The target is a Rap1a immunity protein domain-containing protein from Mesorhizobium.

Target sequence, possibly one domain of the full protein: MQSVGTAIALVIVSVGTAGADGKSSREAYDTCLTDGMVKFKDLCEPADQIAEAVVIGCNPQLYSLLTFLEHLKVSDLVKLAAQARHTKADQIMSLLLEYRLQHPCQ

Starting nanobody, numbered sequentially along the chain: QVQLVETGGGLVQAGGSLRLSCATSGFISDGDEVGWYRQAPGKERELVASIFFDDIILYADSVKGRFTISRDNAKNTISLEMNSLKPDDTAVYYCNIFDFDTGRRSNWGQGTQVTVSS

In silico complex, binder last:
Amino acid sequence: MQSVGTAIALVIVSVGTAGADGKSSREAYDTCLTDGMVKFKDLCEPADQIAEAVVIGCNPQLYSLLTFLEHLKVSDLVKLAAQARHTKADQIMSLLLEYRLQHPCQ
Amino acid sequence: QVQLVETGGGLVQAGGSLRLSCATSGFISDGDEVGWYRQAPGKERELVASIFFDDIILYADSVKGRFTISRDNAKNTISLEMNSLKPDDTAVYYCNIFDFDTGRRSNWGQGTQVTVSS
Repeated sequence: MQSVGTAIALVIVSVGTAGADGKSSREAYDTCLTDGMVKFKDLCEPADQIAEAVVIGCNPQLYSLLTFLEHLKVSDLVKLAAQARHTKADQIMSLLLEYRLQHPCQ
Repeated sequence: QVQLVETGGGLVQAGGSLRLSCATSGFISDGDEVGWYRQAPGKERELVASIFFDDIILYADSVKGRFTISRDNAKNTISLEMNSLKPDDTAVYYCNIFDFDTGRRSNWGQGTQVTVSS
């Protein structure tokens, strides 16, 4: 049984070294977060729960992006992933709450 | 090659403050990872603070709440405000830039010595 980090690192090494670059990986993560937020924006679940679901759904893109940080130890990468999810979840929650001011939940 | 010059180190008593500055010869883009690292004698260089992707900030646990990293892309500078300094913070401090677009890390500079006396 592998940890999530180990499984993703194995797959990403096979693909990422062939032709992917860091810029496209950053853009893929941002696109994944935007698409998830747009997909769920009209749900009336708590905004923090929607934000968490969106960031979790983009973990594969986040982990792929982090493979470009070869200078960081695995322990730092784990901390960075957690910080990235926290930061993005807060941003998404804030945007959803602003959206609900203009589009009240029914 | 991007050149990095660290300044602002010195001798300070425990509990004191310093502000480190890093001047870069090249442009810092929004997609770069910028960070401060430190190396004490006999130890490996360690991450102190970094800004990833313009808005994600990671601090080492030992400095969280005491140090603040910032960057000014218009002035090509990266700063580290250090408060509540402890003797364990004694090290040579380096800034560094990782360029995600090219996958390249800048060369390391000479660093700036920070010495915290008890």

Every effect on binding described here, like every structure, is predicted by computation and has not been measured.

Trial 1 makes the mutation I56F in the binder's CDR2, where the isoleucine rests against the target's helical residues Q83, A84 and T87. The variant is predicted to bind far worse than the starting nanobody, which remains the working design. The calculation cannot place it reliably on the target. A plausible reason is that the helix lies too close to leave room for a phenyl ring.

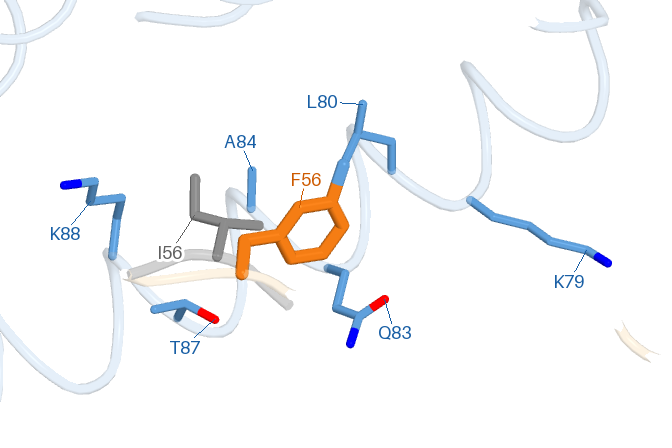
I56F, with the old side chain in gray, the new one in orange and target residues including Q83, A84 and T87 in blue. Each close-up shows one of several predicted models, with close polar atoms joined by dashes; the discussion ignores those that don't recur across predictions.

Trial 2 combines E33T, F52W and R105S. In CDR1, E33 hydrogen-bonds to target H71, which R105 of CDR3 also touches, while F52 of CDR2 lies against target L69 and L80. The calculation strongly disfavors the combination, and it is dropped. No dependable binding mode emerges. Tryptophan may crowd the leucines, or the shorter side chains may leave H71 unsupported, but these effects cannot be separated.

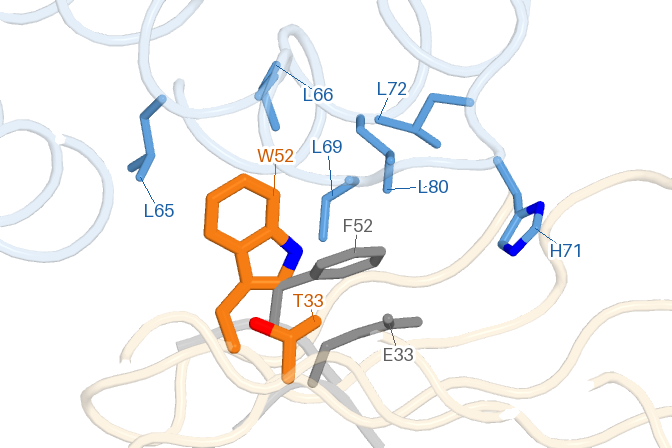
F52W and E33T, with target L69, H71 and L80.

Trial 3 tests F98L in CDR3, whose ring contacts target F68, L69 and H71 where a helix gives way to a loop. The mutation is predicted to weaken binding and is not kept. The leucine only grazes L69 and H71 and no longer reaches F68, although lost packing may not be the whole explanation.

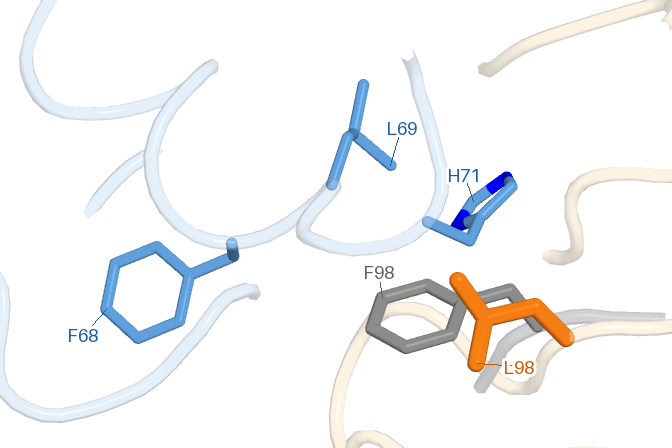
F98L beside target F68, L69 and H71.

In trial 4, L58S replaces a CDR2 leucine that sits against target K79 and L80. This variant is predicted to bind worse, so the leucine stays. Serine makes only faint contact with the same pair. Elsewhere, binder E33 and F98 lose their contacts with target H71 as binder Y37 gains one, and binder D101 leaves target K23. Serine is probably too small and polar to cover L80 and the hydrocarbon stem of K79.

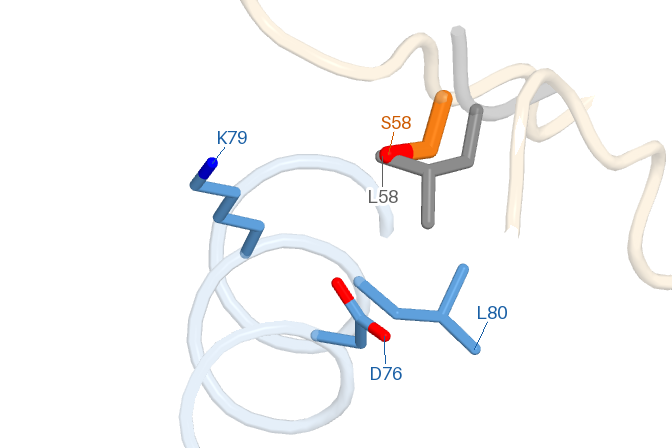
L58S with target D76, K79 and L80.

Trial 5 lengthens an acidic CDR3 side chain with D101E. The aspartate touches target K23 and forms a salt bridge with target R26. The mutation is disfavored by the calculation and set aside. Glutamate keeps the K23 contact but loses the bridge, while binder D54 comes against target K88. Since the charge is the same, the extra methylene probably puts the carboxylate out of position for R26.

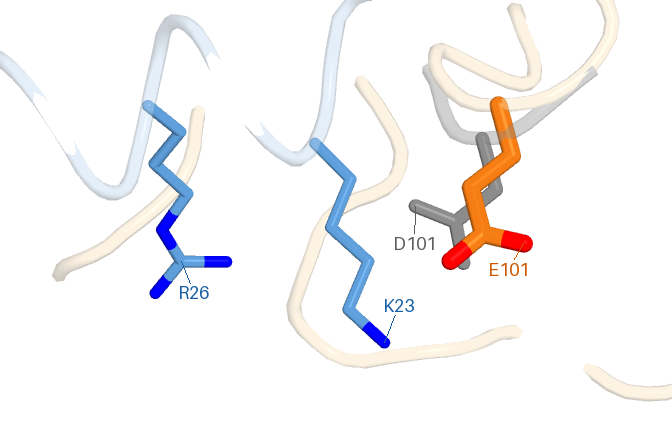
D101E with target K23 and R26.

Trial 6 returns to the ring that meets target F68, L69 and H71, this time with F98E. Predicted binding is essentially unchanged, and the working design keeps F98. Glutamate retains only a light touch on H71. It gives up more packing than leucine does yet fares better, which the contacts do not explain. An aromatic ring therefore does not appear essential here.

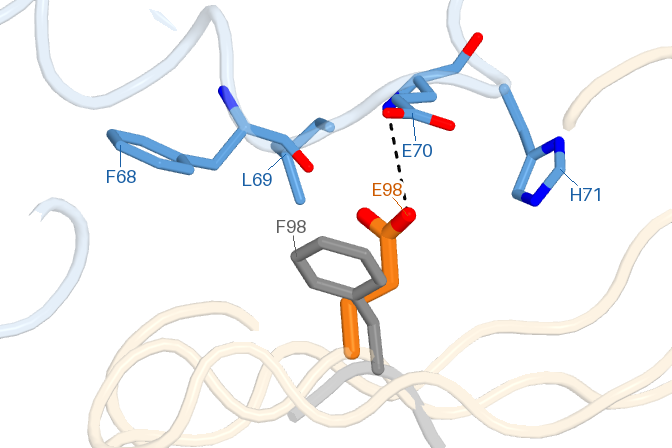
F98E with target F68, L69, E70 and H71.

Trial 7 brings together F52I, L58G and F98S. On the target, F52's partners are L69 and L80, L58's are K79 and L80, and F98's are F68, L69 and H71. The set is predicted to weaken binding greatly and is discarded. The modelled complex is too uncertain to read contacts from. Shrinking all three side chains probably removes too much nonpolar surface, though no single mutation can be blamed.

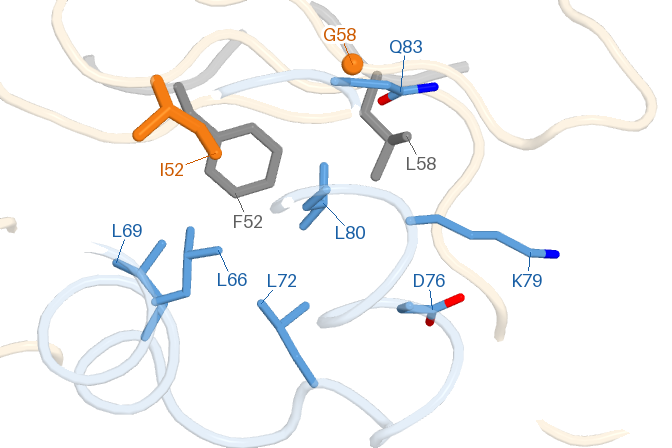
F52I and L58G, with target residues including L69, K79 and L80.

Trial 8 introduces D54G at a CDR2 position that has no consistent contact with the target. The variant is predicted to bind better and becomes the working design. Glycine makes no consistent contact either, and binder F98 loses its packing against target H71, so the contacts do not account for the gain. Glycine may let the loop turn more easily between the interface residues on either side.

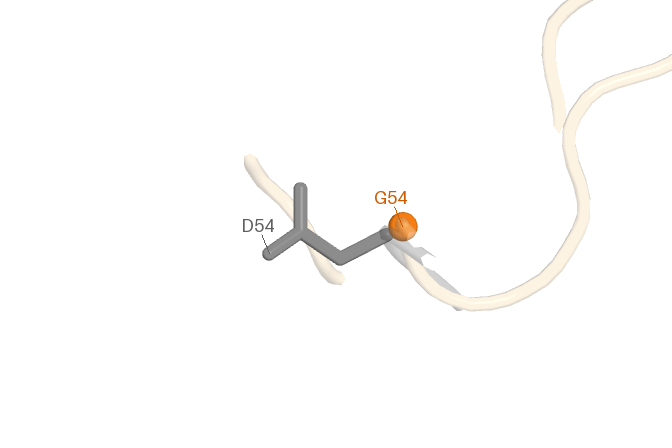
D54G, with no target residue close enough to draw.

Trial 9 applies F52Q, L58F and F100L. Binder F52 now lies among target L65, L66, L69 and L80, and binder L58 meets target K79 and L80. In CDR3, F100 covers target G22, L65, F68 and L69. The trio is heavily disfavored by the calculation, and the working design stands. No trustworthy placement is found. A polar amide among leucines is one possible cause and added bulk at position 58 another, but the trial isolates none of the three.

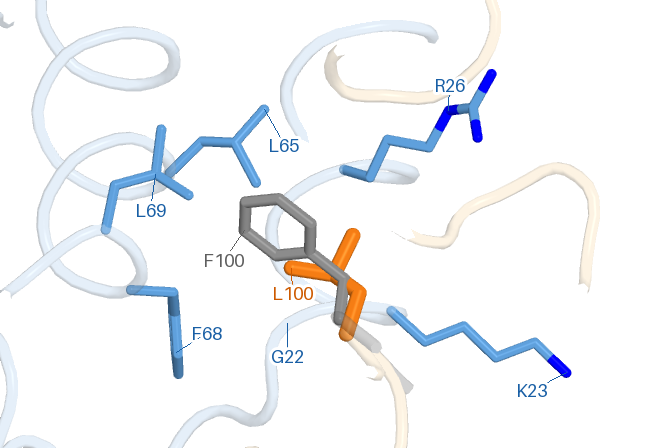
F100L with target residues including G22, L65, F68 and L69.

Trial 10 pairs G31Y in CDR1 with I57N in CDR2. The original residues only brush target R26 and Q83, respectively. The calculation has no clear preference, and neither mutation is adopted. The tyrosine settles against R26, while the asparagine still only skims Q83. Binder F52 and F98 gain contacts with the target loop from L69 to L72 as binder E33 and Y37 lose some, so gains and losses may cancel.

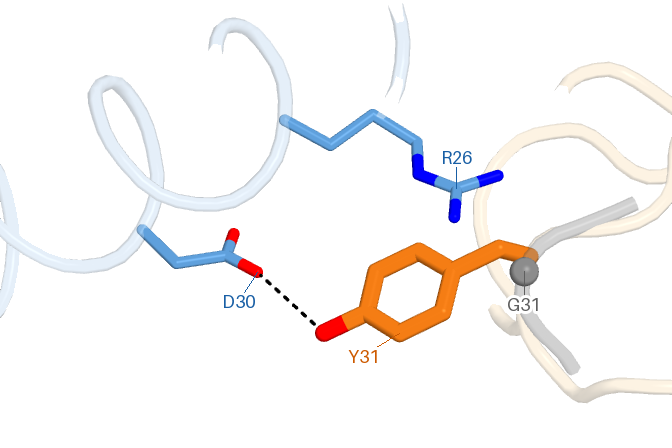
G31Y with target R26 and D30.

Trial 11 takes F100L alone, replacing the ring that covers target G22, L65, F68 and L69. The mutation is predicted to strengthen binding and joins D54G in the working design. Leucine lies against target G22 and R26, and binder F53 gains a backbone hydrogen bond to R26. Along the target loop, binder E33 shifts its packing from L69 to H71, binder F52 reaches L72, and binder Y37 lets go of H71 and L72. The smaller nonpolar side chain may let the binder seat more closely around R26. The same mutation is part of trial 9, which shows how a combination can hide a useful change.

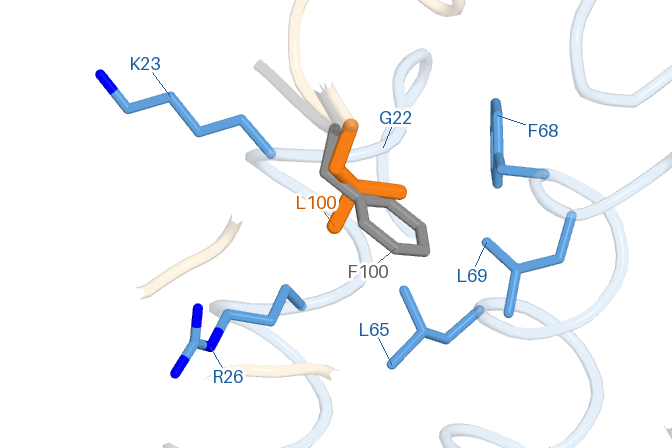
F100L with target G22, K23, R26, L65, F68 and L69.

Trial 12 alters CDR1 with S29F and D30S. Binder S29 has no lasting target contact, and binder D30 just reaches target R26. The pair is favored by the calculation, and both are carried forward. Neither new residue touches the target steadily, but nearby binder D32 forms a salt bridge with R26, while binder E33 loses its packing against target H71. The benefit may come indirectly from a reshaped CDR1, and either mutation could be responsible.

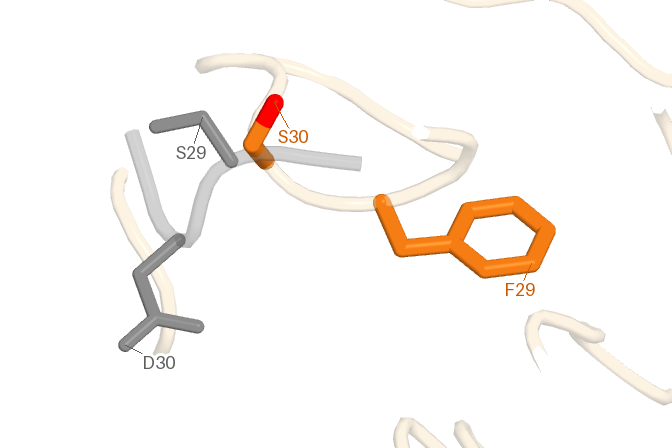
D30S and S29F, with no target residue near enough to be shown.

Trial 13 makes L100H, at a leucine that now touches target G22 and F68. The variant is predicted to bind worse, and L100 is retained. Histidine contacts target L69 instead. The salt bridge from binder D32 to target R26 disappears, and binder L58 and F98 lose target L80 and L69, respectively. A polar ring seems less suited to this largely nonpolar patch than an aliphatic side chain.

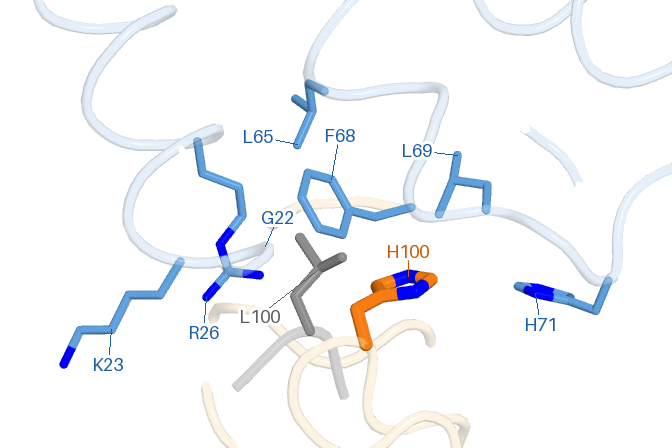
L100H with target residues including G22, R26, F68 and L69.

In trial 14, F53D replaces a CDR2 ring that spans target R26, L65, L66 and L69. The calculation disfavors it, leaving the working design as it is. Aspartate keeps only the R26 contact and sits near the target's own D30. Binder F52 moves from target L72 onto L65 and L66, and binder R105 loses a hydrogen bond to target H71. Lost hydrophobic contact and repulsion between the acids probably outweigh any attraction to the arginine.

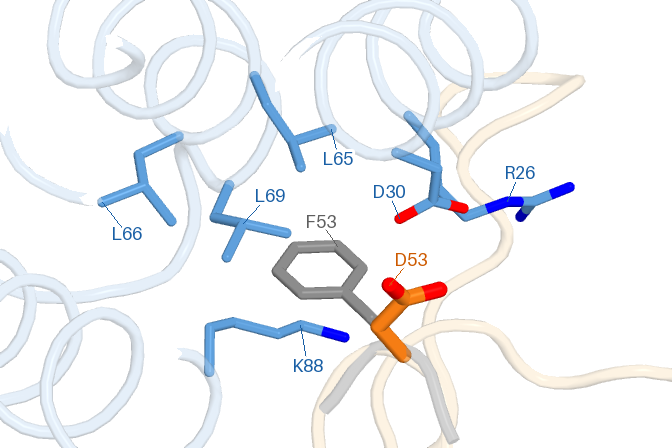
F53D with target residues including R26, D30, L65, L66 and L69.

Trial 15 tests L58R, at the leucine lying against target K79 and L80. Binding is predicted to be much weaker, and the mutation is rejected. The variant has no convincing position on the target. Arginine would put a long, positive side chain beside a lysine and a leucine. Together with L58S, this suggests that the site prefers a medium-sized nonpolar residue.

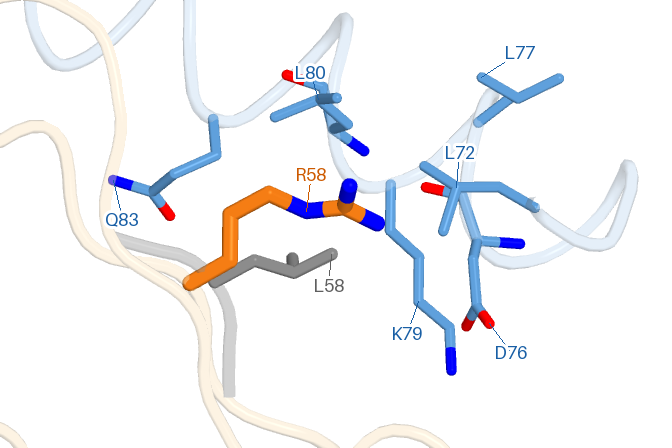
L58R laid onto the earlier design's pose, with target residues including D76, K79 and L80.

Trial 16 changes CDR3 with F98Y, G103E and R105L. Binder F98 touches target L69 and H71, binder G103 has no regular partner, and binder R105 both leans on H71 and hydrogen-bonds to it. The variant is predicted to bind better, and all three mutations enter the working design. Tyrosine preserves the ring's contacts and adds a hydrogen bond to the backbone of target F68. The new glutamate lies against F68, and the leucine stays against H71 without the hydrogen bond. A fuller hold on this end of the helix is a reasonable explanation, although each mutation's share is unknown.

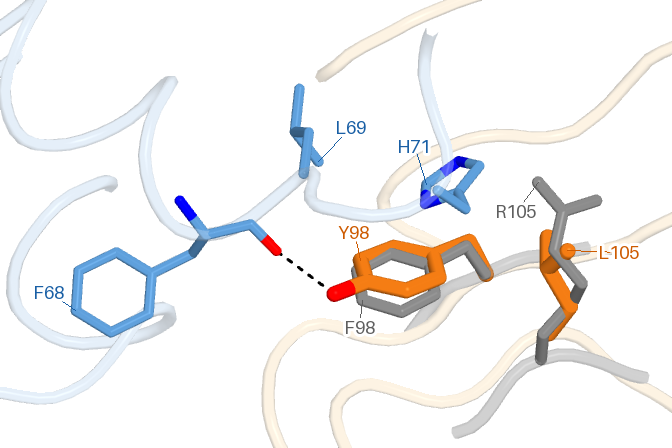
F98Y and R105L, with target F68, L69 and H71.

Trial 17 combines S30N, F53Y and Y98D. Binder S30 lightly touches target K23. Binder F53 contacts target R26, L65 and L69 and has a backbone hydrogen bond to R26, while binder Y98 engages target F68, L69 and H71. These mutations are predicted to weaken binding sharply, and none is kept. The binder shifts on the target, leaving N30 without a steady partner, Y53 against target Y29 and L65, and D98 scarcely reaching F68. Binder E33, F52 and D101 also lose contacts with target H71, L72 and K23, respectively. Disturbing two rings that rest on L69 may unseat the interface, but the cause cannot be assigned to one mutation.

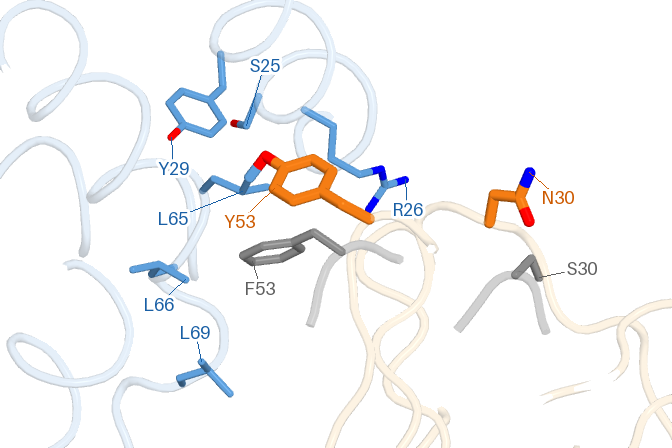
F53Y and S30N, with target residues including R26, Y29, L65 and L69.

Trial 18 makes S30D and L100M, where the serine grazes target K23 and the leucine meets target G22 and R26. The variant is predicted to bind about as well as the working design and does not replace it. The restored aspartate has no steady contact, while methionine extends across target G22, L65, F68 and L69. Binder D101 gains a hydrogen bond to the backbone of K23 but approaches the like charge of target D21, and binder L105 leaves target H71. These changes may offset one another. As with phenylalanine at position 100, broader contact brings no predicted advantage over leucine.

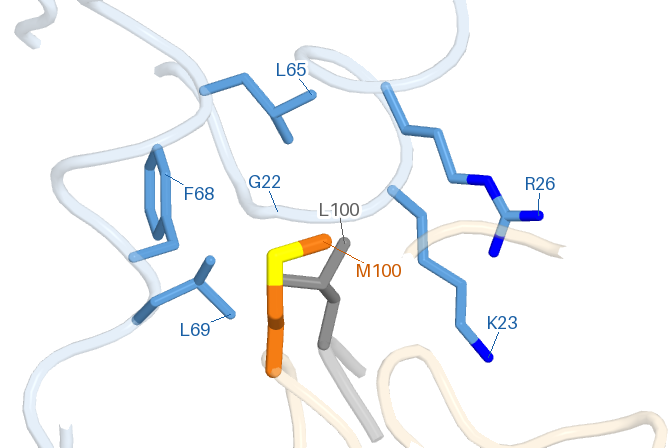
L100M with target residues including G22, L65, F68 and L69.

Trial 19 removes a charge with D101Q, at an aspartate that now touches only target K23. The calculation is indifferent to the mutation, and D101 stays. Glutamine makes only marginal contact with K23. The contrast with D101E probably reflects the changed setting: binder D32 now pairs with target R26, so position 101 has no salt bridge to lose.

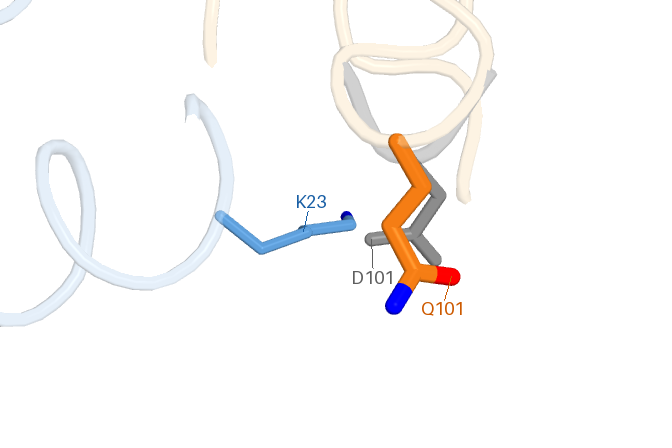
D101Q beside target K23.

The best design overall is the working design from trial 16, carrying S29F, D30S, D54G, F98Y, F100L, G103E and R105L. It is predicted to bind far better than the starting nanobody, and its interface is modelled with confidence.

Final sequence: QVQLVETGGGLVQAGGSLRLSCATSGFIFSGDEVGWYRQAPGKERELVASIFFGDIILYADSVKGRFTISRDNAKNTISLEMNSLKPDDTAVYYCNIYDLDTERLSNWGQGTQVTVSS

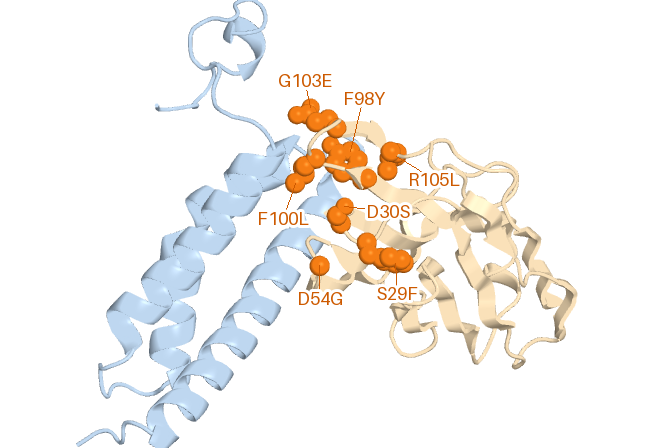
The whole final complex, with the target in pale blue, the binder in pale orange and the side chains that differ from the start as orange spheres.

The predictions favor a binder that covers the target's nonpolar surface with closely fitted hydrophobic side chains. CDR2 supplies much of this cover: F52 on target L69, L72 and L80, F53 on target R26, L65 and L69, I56 on target Q83, A84 and T87, and L58 on target K79 and L80. In CDR3, position 100 favors leucine over phenylalanine or histidine, and methionine appears tolerated. Binder Y98, E103 and L105 are favored as a group around target F68, L69 and H71.

Polar contacts surround this core in the model. Binder D32 pairs with target K23 and R26, binder D55 with target K88 and Q91, binder D61 with target K79, and binder E33 with target H71, although none of these binder residues is tested alone. Positions without steady contacts matter too, since the calculation favors glycine at 54 and the pairing of F29 with S30.

The predictions argue against a bulky ring at 56, a small polar or positive residue at 58, an acid at 53, and lengthening the acid at 101 while it bridges to target R26. Every combination that replaces binder F52 is strongly disfavored, so it is prudent to keep that phenylalanine and the rest of the CDR2 core, and to seek gains in CDR3 and the loop positions bordering the interface.